A binder for this site on a Burkholderiaceae cysteine dioxygenase faces a chemical problem: small alanines and glycines offer little to grip, while the arginines among them are long, flexible and charged. How can a 91-residue helical minibinder suit both? All structures and binding outcomes here come from computation, not measurement.

Target: MKLQSFNRPMRQNAGTRAALHAPSNDNPALRRLCHDIDAALEAGDASFGAQVRAALTRAIADASLLHAHQRIGDTRRYRRHLLAADPLNRYAIAALVWEPGQASPVHGHRTWCGYAVIDGTLAETLYRWDADTHCAEETRHHPRAAGAVSFVDAGRGAIHQLSNPADAATRAVSIHVYGVSGEHIATHVNDLLAA

Starting binder: MSERQREFERRFRRVLRRLRRALERGGISREELFEFVKEAALLAENPALRPSPEQRDRLYALIDAIGRAIVARDGREEALDALRELVDRLL

The predicted pose of the binder on its target:
């Protein structure tokens, strides 16, 4: 897909991405999610991952979390809708829409990341990095139905690929929180792995 | 099994027993289910514990099953039945 190694220079096209400082709409469910993540970051302790998981679970239980236009996909690849960017540049939140047959690359994470499945079922394939062979080896393949929540710290200890299988009956929708600024969400999240 | 794996198992079974009792009482609320997800997630992320891959898979299966019950609308009773069956199987 479009994401490259994290060693690519940041794009300098600031005019197209200006002013992603705070959640820009009056969506109470999204504001509560941001508040919960803010609180988890301010606490700064070993429970951070659990707090992000809990925040995402509460958010996806609210039917008003996403507007209708944020559930619309793309024919070419999965679609990312930026929902919120932390004004302190500590995280960004996106909804991802996966039409049948769409998949992420196999990737690790440059930063912490949490995700939850809102609708449909995603397939998740987990991998283990083998530093001796410089390859990722599949360790698990399992479905993630609506309500599923995950959290991973940065690094190659949590390598995966998410997909909506080509034979799926419906699109899938997920929400993701990444530990990056909003302007970096497209370029600085994943540590892409050569296959 | 290591001592940290045994401690993980003790805490995991305590969560399971408490959840089973709440499910047997009937009428479990979404907020009660949310508190169990939070407690299970805290157990999953506890750095002092080193669960085996099997123990970790069992806990994540529980977290996912609770999440399905939380978000279900028309299928809530089916999701709660599946959760009850899973809890019994995990104990």
């Amino acid at each position: 897909m479009k994401l490259q190694s994290f060693n690519r220079p940041m794009r300098q096209n600031a005019g197209t991405r200006a002013a992603l400082h705070a959640p820009s709409n009056d969506n109470p469910a999204l504001r509560r999610l941001c508040h919960d993540i803010d609180a988890a970051l301010e606490a700064g302790d070993a429970s951070f991952g659990a707090q992000v998981r809990a925040a995402l679970t509460r958010a996806i239980a609210d039917a008003s979390l996403l507007h209708a236009h944020q559930r619309i996909g793309d024919t070419r690849r999965y679609r990312r809708h930026l929902l919120a960017a932390d004004p302190l540049n500590r995280y960004a939140i996106a909804a991802l829409v996966w039409e049948p047959g769409q998949a992420s690359p196999v990737h690790g994470h440059r930063t912490w990341c949490g995700y939850a499945v809102i609708d449909g079922t995603l397939a998740e394939t987990l991998y283990r990095w083998d530093a001796d062979t410089h390859c990722a080896e599949e360790t698990r393949h399992h479905p993630r139905a609506a309500g599923a929540v995950s959290f991973v710290d940065a690094g190659r200890g949590a390598i995966h690929q998410l997909s909506n299988p080509a034979d799926a009956a419906t699109r899938a929708v997920s929400i993701h929180v990444y530990g990056v600024s909003g302007e970096h969400i497209a370029t600085h999240v994943n540590d892409l792995l050569a296959a | 099994m290591s001592e940290r794996q045994r401690e993980f198992e003790r805490r995991f079974r305590r969560v399971l027993r408490r959840l089973r009792r709440a499910l047997e009482r009937g009428g479990i609320s979404r907020e009660e289910l949310f508190e169990f997800v939070k407690e299970a997630a805290l157990l999953a992320e506890n750095p002092a514990l080193r669960p085996s891959p099997e123990q970790r898979d069992r806990l994540y299966a529980l977290i996912d099953a609770i999440g399905r019950a939380i978000v279900a609308r028309d299928g809530r009773e089916e999701a709660l039945d599946a959760l009850r069956e899973l809890v019994d199987r995990l104990l």

Substitutions always belong to the binder, and the residues they contact belong to the target. Each candidate is compared with the parent, the best design so far.

## Candidate 1

Q: What follows from Phe34His + Glu45Arg + Asp57Tyr + Ile70Val? Phe34 and Ile70 meet the target's Thr57, while Glu45 and Asp57 form salt bridges with its Arg53 and Arg140.

A: Predicted affinity falls sharply, with no reliable pose. Removing both acids and putting a positive charge near Arg53 plausibly contributes.

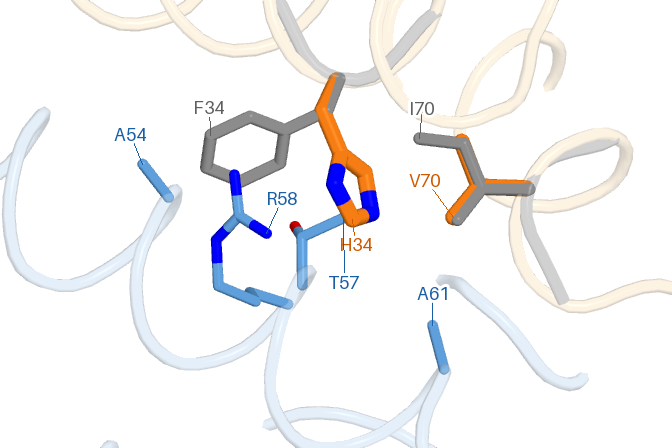
Phe34His and Ile70Val overlaid on the parent's pose, with old side chains gray, new ones orange, and target Ala54, Thr57, Arg58 and Ala61 blue. Dashes in these pictures mark polar contacts in a single prediction; the text goes by what most predictions agree on, which may be fewer bonds.

## Candidate 2

Q: How does Val37Gln + Asp57Trp + Ile63His + Val71Tyr fare? Val37 touches Thr57, Asp57 pairs with Arg140, Ile63 has no steady partner, and Val71 meets Ile60, Ala146 and Gly147.

A: The modelled interface deteriorates greatly. Gln37 hydrogen-bonds to Thr57 and Tyr71 to the Ile118 backbone, while Trp57 reaches Leu126 and His63 reaches Val149. These gains apparently cannot offset the lost salt bridges to Arg140 and Arg58.

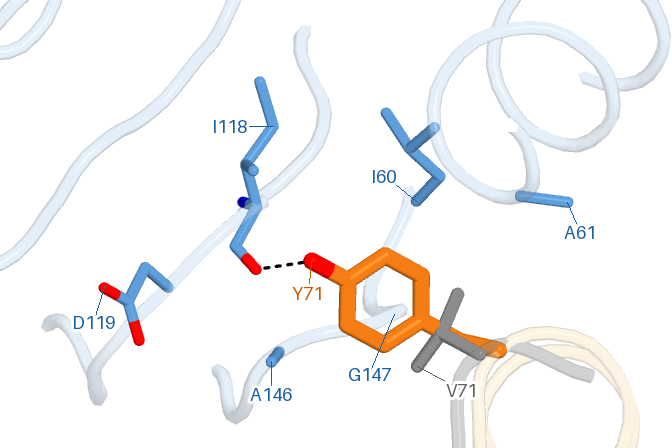
Val71Tyr near target Ile60, Ile118, Ala146 and Gly147.

## Candidate 3

Q: What about Ala41Leu + Arg68Gln + Val71Ala + Arg73His? In order, the old residues touch Ala50, Ala145, the Ile60 patch and, faintly, Ala63.

A: Predicted affinity drops steeply, and placement becomes uncertain. Leu41 may crowd the target's helix while Ala71 leaves a gap.

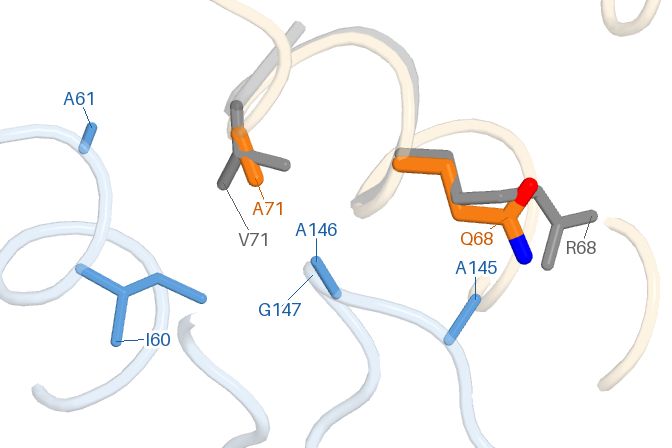
Val71Ala and Arg68Gln near target Ile60, Ala145, Ala146 and Gly147.

## Candidate 4

Q: Tyr60 lies against Arg53 and Pro47 against Ala46, while Arg30 and Arg73 graze Ala61 and Ala63. What does Arg30Tyr + Pro47Phe + Tyr60Gln + Arg73Met do?

A: The modelled interface deteriorates badly, leaving no dependable pose. Losing the aromatic face against Arg53 is one possible cause.

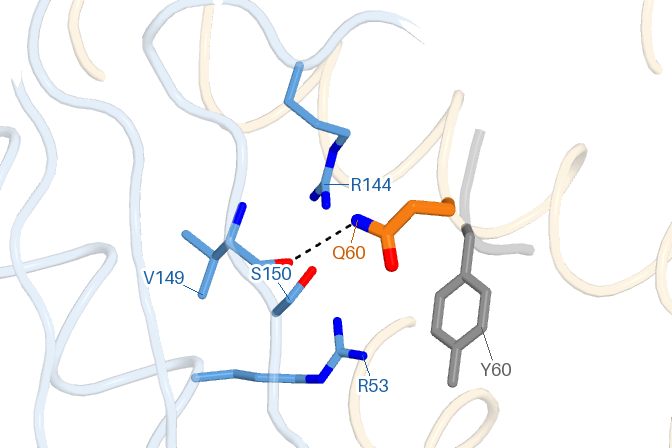
Tyr60Gln near target Arg53, Arg144 and Val149.

## Candidate 5

Q: Next comes Tyr60Phe + Asp64Glu + Gly67Arg + Arg68Leu. Tyr60 contacts Arg53, Asp64 pairs with Arg144, Gly67 brushes Gly147, and Arg68 touches Ala145. What happens?

A: Predicted affinity falls heavily, with no trustworthy placement. Glu64 preserves the charge, but Arg67 may need room that the target's strand does not offer.

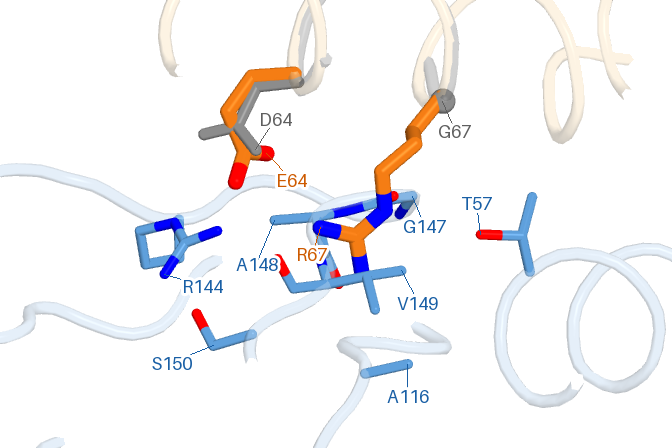
Asp64Glu and Gly67Arg on the parent's pose, near target Arg144, Gly147 and Val149.

## Candidate 6

Q: And Val37Ala + Lys38Asp + Gly67Glu, where the old residues meet Thr57, Ala54 and, lightly, Gly147?

A: The modelled interface deteriorates severely and no clear pose emerges. Ala37 offers less nonpolar surface, and the new acids may be partly buried without partners.

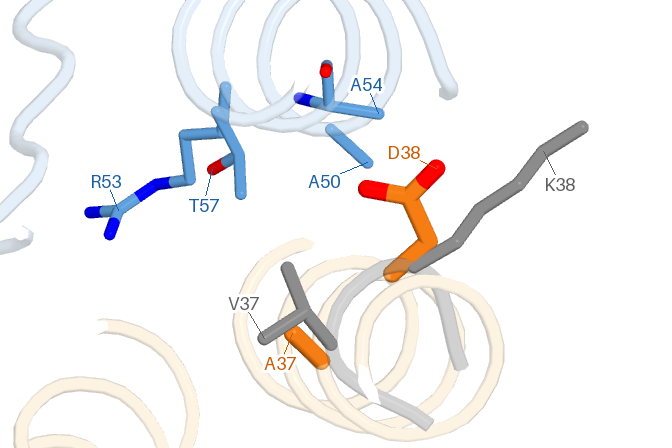
Lys38Asp and Val37Ala on the parent's pose, near target Ala54 and Thr57.

## Candidate 7

Q: Glu31 pairs with Arg58, Phe34 covers Ala54, Thr57 and Arg58, and Leu42 touches Ala50. How does Glu31Asp + Phe34His + Leu42Ile compare?

A: Predicted affinity falls a long way. Ile42 keeps Ala50, but His34 loses Thr57 and Asp31 loses its salt bridge, probably for lack of reach.

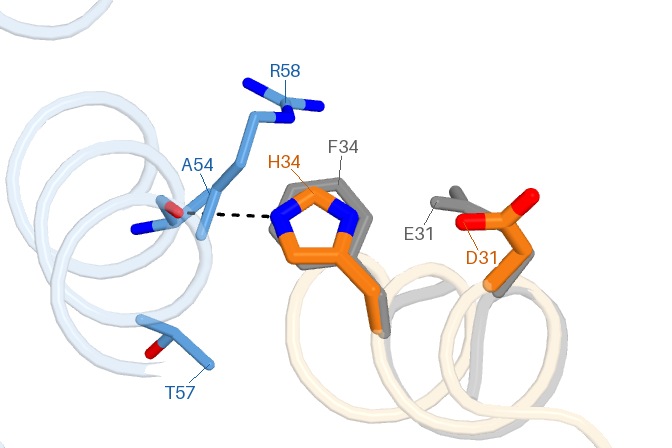
Phe34His and Glu31Asp near target Ala54, Thr57 and Arg58.

## Candidate 8

Q: What results from Asp57Trp + Asp64Gly + Gly67Leu + Arg73Met? The aspartates pair with Arg140 and Arg144, while Gly67 and Arg73 skim Gly147 and Ala63.

A: A large fall in predicted affinity, without a credible pose. Both strand arginines lose their acidic partners, which likely matters.

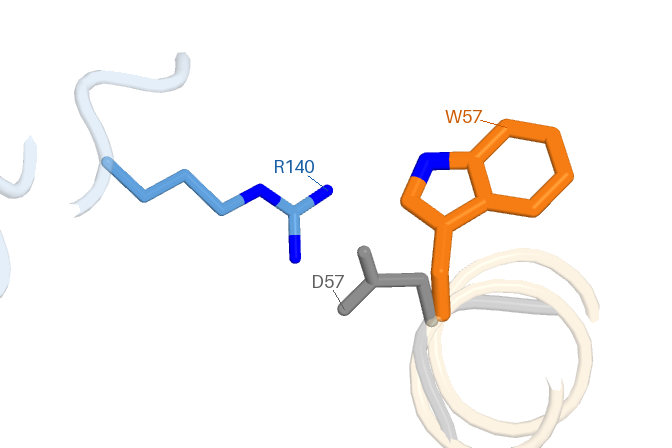
Asp57Trp on the parent's pose, beside target Arg140.

## Candidate 9

Q: Glu31 and Asp64 pair with Arg58 and Arg144, Phe34 covers the target's helix, and Pro47 touches Ala46. Where does Glu31Gly + Phe34Asp + Pro47Ile + Asp64Trp lead?

A: The modelled interface deteriorates drastically, and the pose is unresolved. The set removes charge partners and puts an acid where nonpolar packing was, and either could be costly.

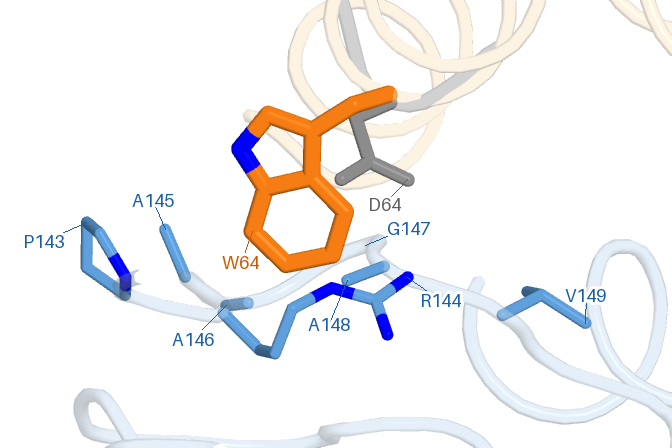
Asp64Trp on the parent's pose, near target Arg144, Ala148 and Val149.

## Candidate 10

Q: What of Phe34Tyr + Ala41Pro + Val71Thr? The old residues contact the Thr57 region, Ala50 and the Ile60 patch, respectively.

A: Predicted affinity plunges, with no convincing placement. Proline may disrupt the binder's second helix, and the added hydroxyls may suit nonpolar contacts poorly.

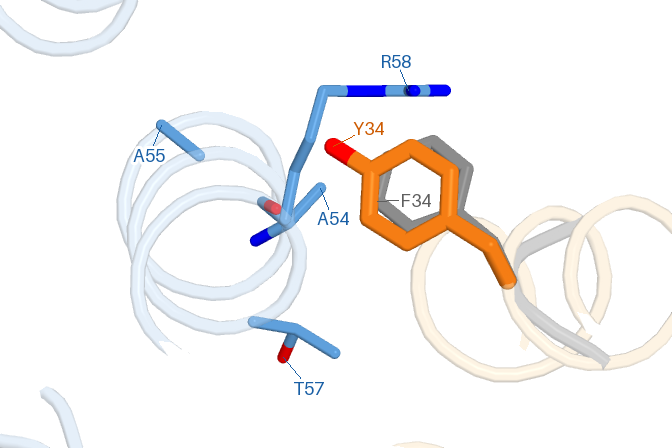
Phe34Tyr on the parent's pose, near target Ala54, Thr57 and Arg58.

## Candidate 11

Q: Phe34 spans Ala54, Thr57 and Arg58, Leu42 touches Ala50, and Glu45 pairs with Arg53. How does Phe34Trp + Leu42Val + Glu45Asp do?

A: The modelled interface deteriorates markedly. Trp34 and Asp45 hydrogen-bond to the backbones of Ala54 and Ala50, and the salt bridge survives. Val42 now scarcely reaches Ala50, but the contacts do not fully explain the loss.

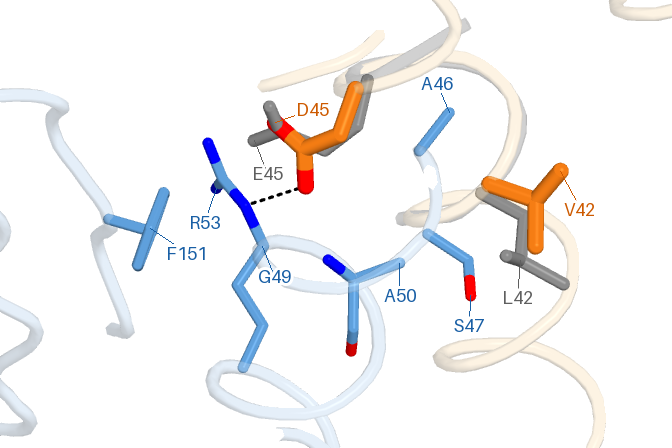
Glu45Asp and Leu42Val near target Gly49, Ala50 and Arg53.

## Candidate 12

Q: Consider Phe34Leu + Glu45Asn + Gly67His, at positions facing Thr57, Arg53 and Gly147. Which way does it go?

A: Predicted affinity falls far, and no pose is reliable. Neutral Asn45 cannot form a salt bridge, and His67 may crowd the strand.

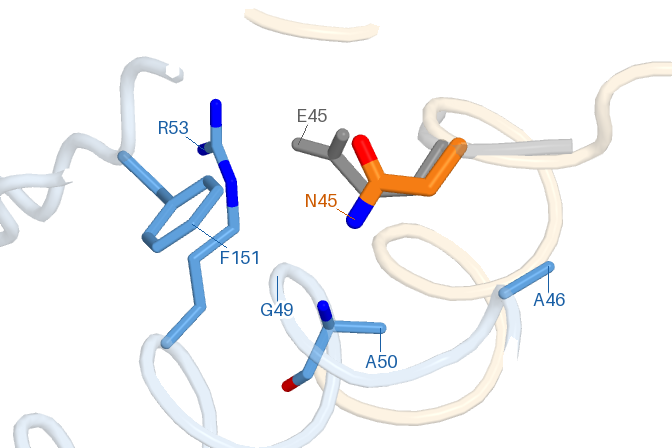
Glu45Asn on the parent's pose, near target Gly49, Ala50 and Arg53.

## Candidate 13

Q: Arg30 grazes Ala61, Leu42 touches Ala50, Asp64 pairs with Arg144, and Ile70 meets Thr57. What does Arg30His + Leu42Phe + Asp64Ser + Ile70Val bring?

A: The modelled interface deteriorates greatly. The binder shifts, Val70 meets Ala61, and Phe42 finds no steady partner. Salt bridges to Arg53, Arg140 and Arg144 vanish, suggesting that Asp64 helps set the pose.

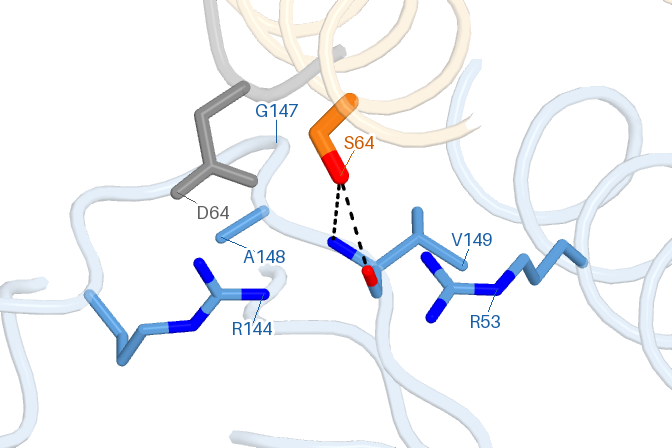
Asp64Ser near target Arg144, Gly147 and Val149.

## Candidate 14

Q: How about Lys38Glu + Ala41Lys + Gly67Ala, whose old residues touch Ala54, Ala50 and, faintly, Gly147?

A: Predicted affinity falls sharply, with the placement in doubt. Lys41 would bring bulk and positive charge near Arg53, and even a methyl group at binder position 67 may be too much.

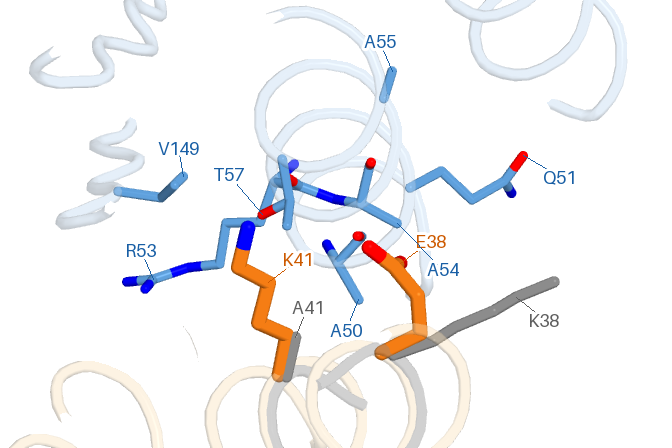
Ala41Lys and Lys38Glu on the parent's pose, near target Ala50, Arg53 and Ala54.

## Candidate 15

Q: Phe12 has no steady target contact, Arg30 grazes Ala61, Phe34 spans Ala54, Thr57 and Arg58, and Leu42 touches Ala50. What follows from Phe12Ala + Arg30Glu + Phe34Leu + Leu42Phe?

A: Predicted affinity rises, and this becomes the parent. Leu34 keeps Thr57 and Arg58, Phe42 spreads across Ser47, Ala50 and Gln51, and Asp64 gains a hydrogen bond to the Val149 backbone. Broader packing may help, but Leu34 and Phe42 each appeared in a losing candidate, so their value probably depends on context.

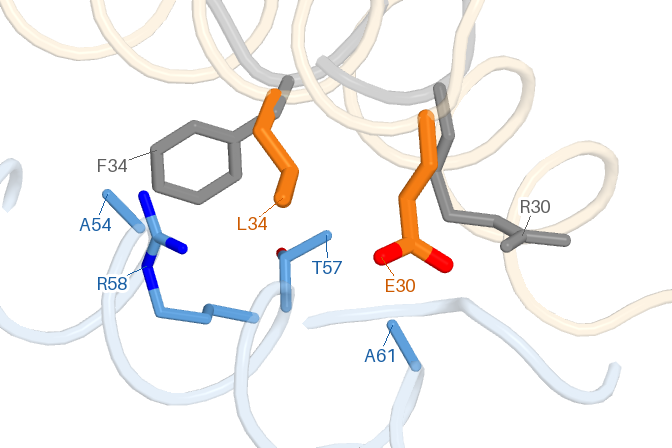
Phe34Leu and Arg30Glu near target Thr57, Arg58 and Ala61.

## Candidate 16

Q: In this parent, Glu30 grazes Ala61, Pro47 touches Ala46, and Arg68 skims Ala145, Ala146 and Gly147. What does Glu30Val + Pro47Lys + Arg68Ala do?

A: The modelled interface improves, and the substitutions are kept. Val30 and Ala68 still make only glancing contact, as does Lys47 with Asp153. Moving positive charge away from the arginine-bearing strands and toward an acid might help, though such faint contacts explain little.

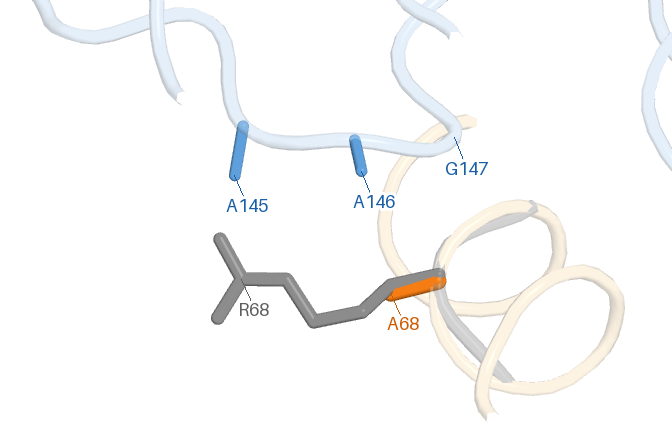
Arg68Ala near target Ala145, Ala146 and Gly147.

## What the target wants

Candidate 16 is the best overall, with a confidently modelled interface and predicted affinity far above the start. It carries Phe12Ala + Arg30Val + Phe34Leu + Leu42Phe + Pro47Lys + Arg68Ala.

Final binder: MSERQREFERRARRVLRRLRRALERGGISVEELLEFVKEAAFLAENKALRPSPEQRDRLYALIDAIGAAIVARDGREEALDALRELVDRLL

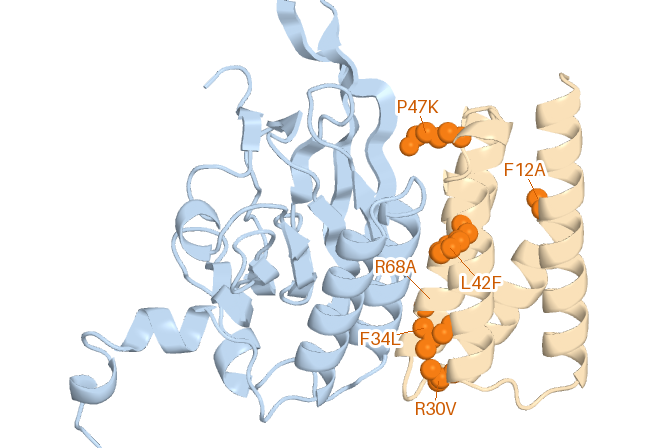
The final complex, with target pale blue, binder pale orange and side chains that differ from the start as orange spheres.

The predictions favor acids matched to the target's arginines: binder Glu31 for Arg58, Glu45 for Arg53, and Asp64 for Arg144 and the Val149 backbone. The starting salt bridge to Arg140 is not among the final contacts.

Around these, they favor nonpolar packing: binder Leu34 and Val37 against Thr57, Phe42 over Ala50, Tyr60 against Arg53, Ile70 against Ala61, and Val71 against Ile60, Ala146 and Gly147.

They disfavor removing or resizing the acids at binder positions 31, 45 and 64, replacing the small Ala41 or Gly67, and adding polar groups at 34, 37 or 71. Because every substitution came with others, these are patterns across candidates, and no single effect is isolated.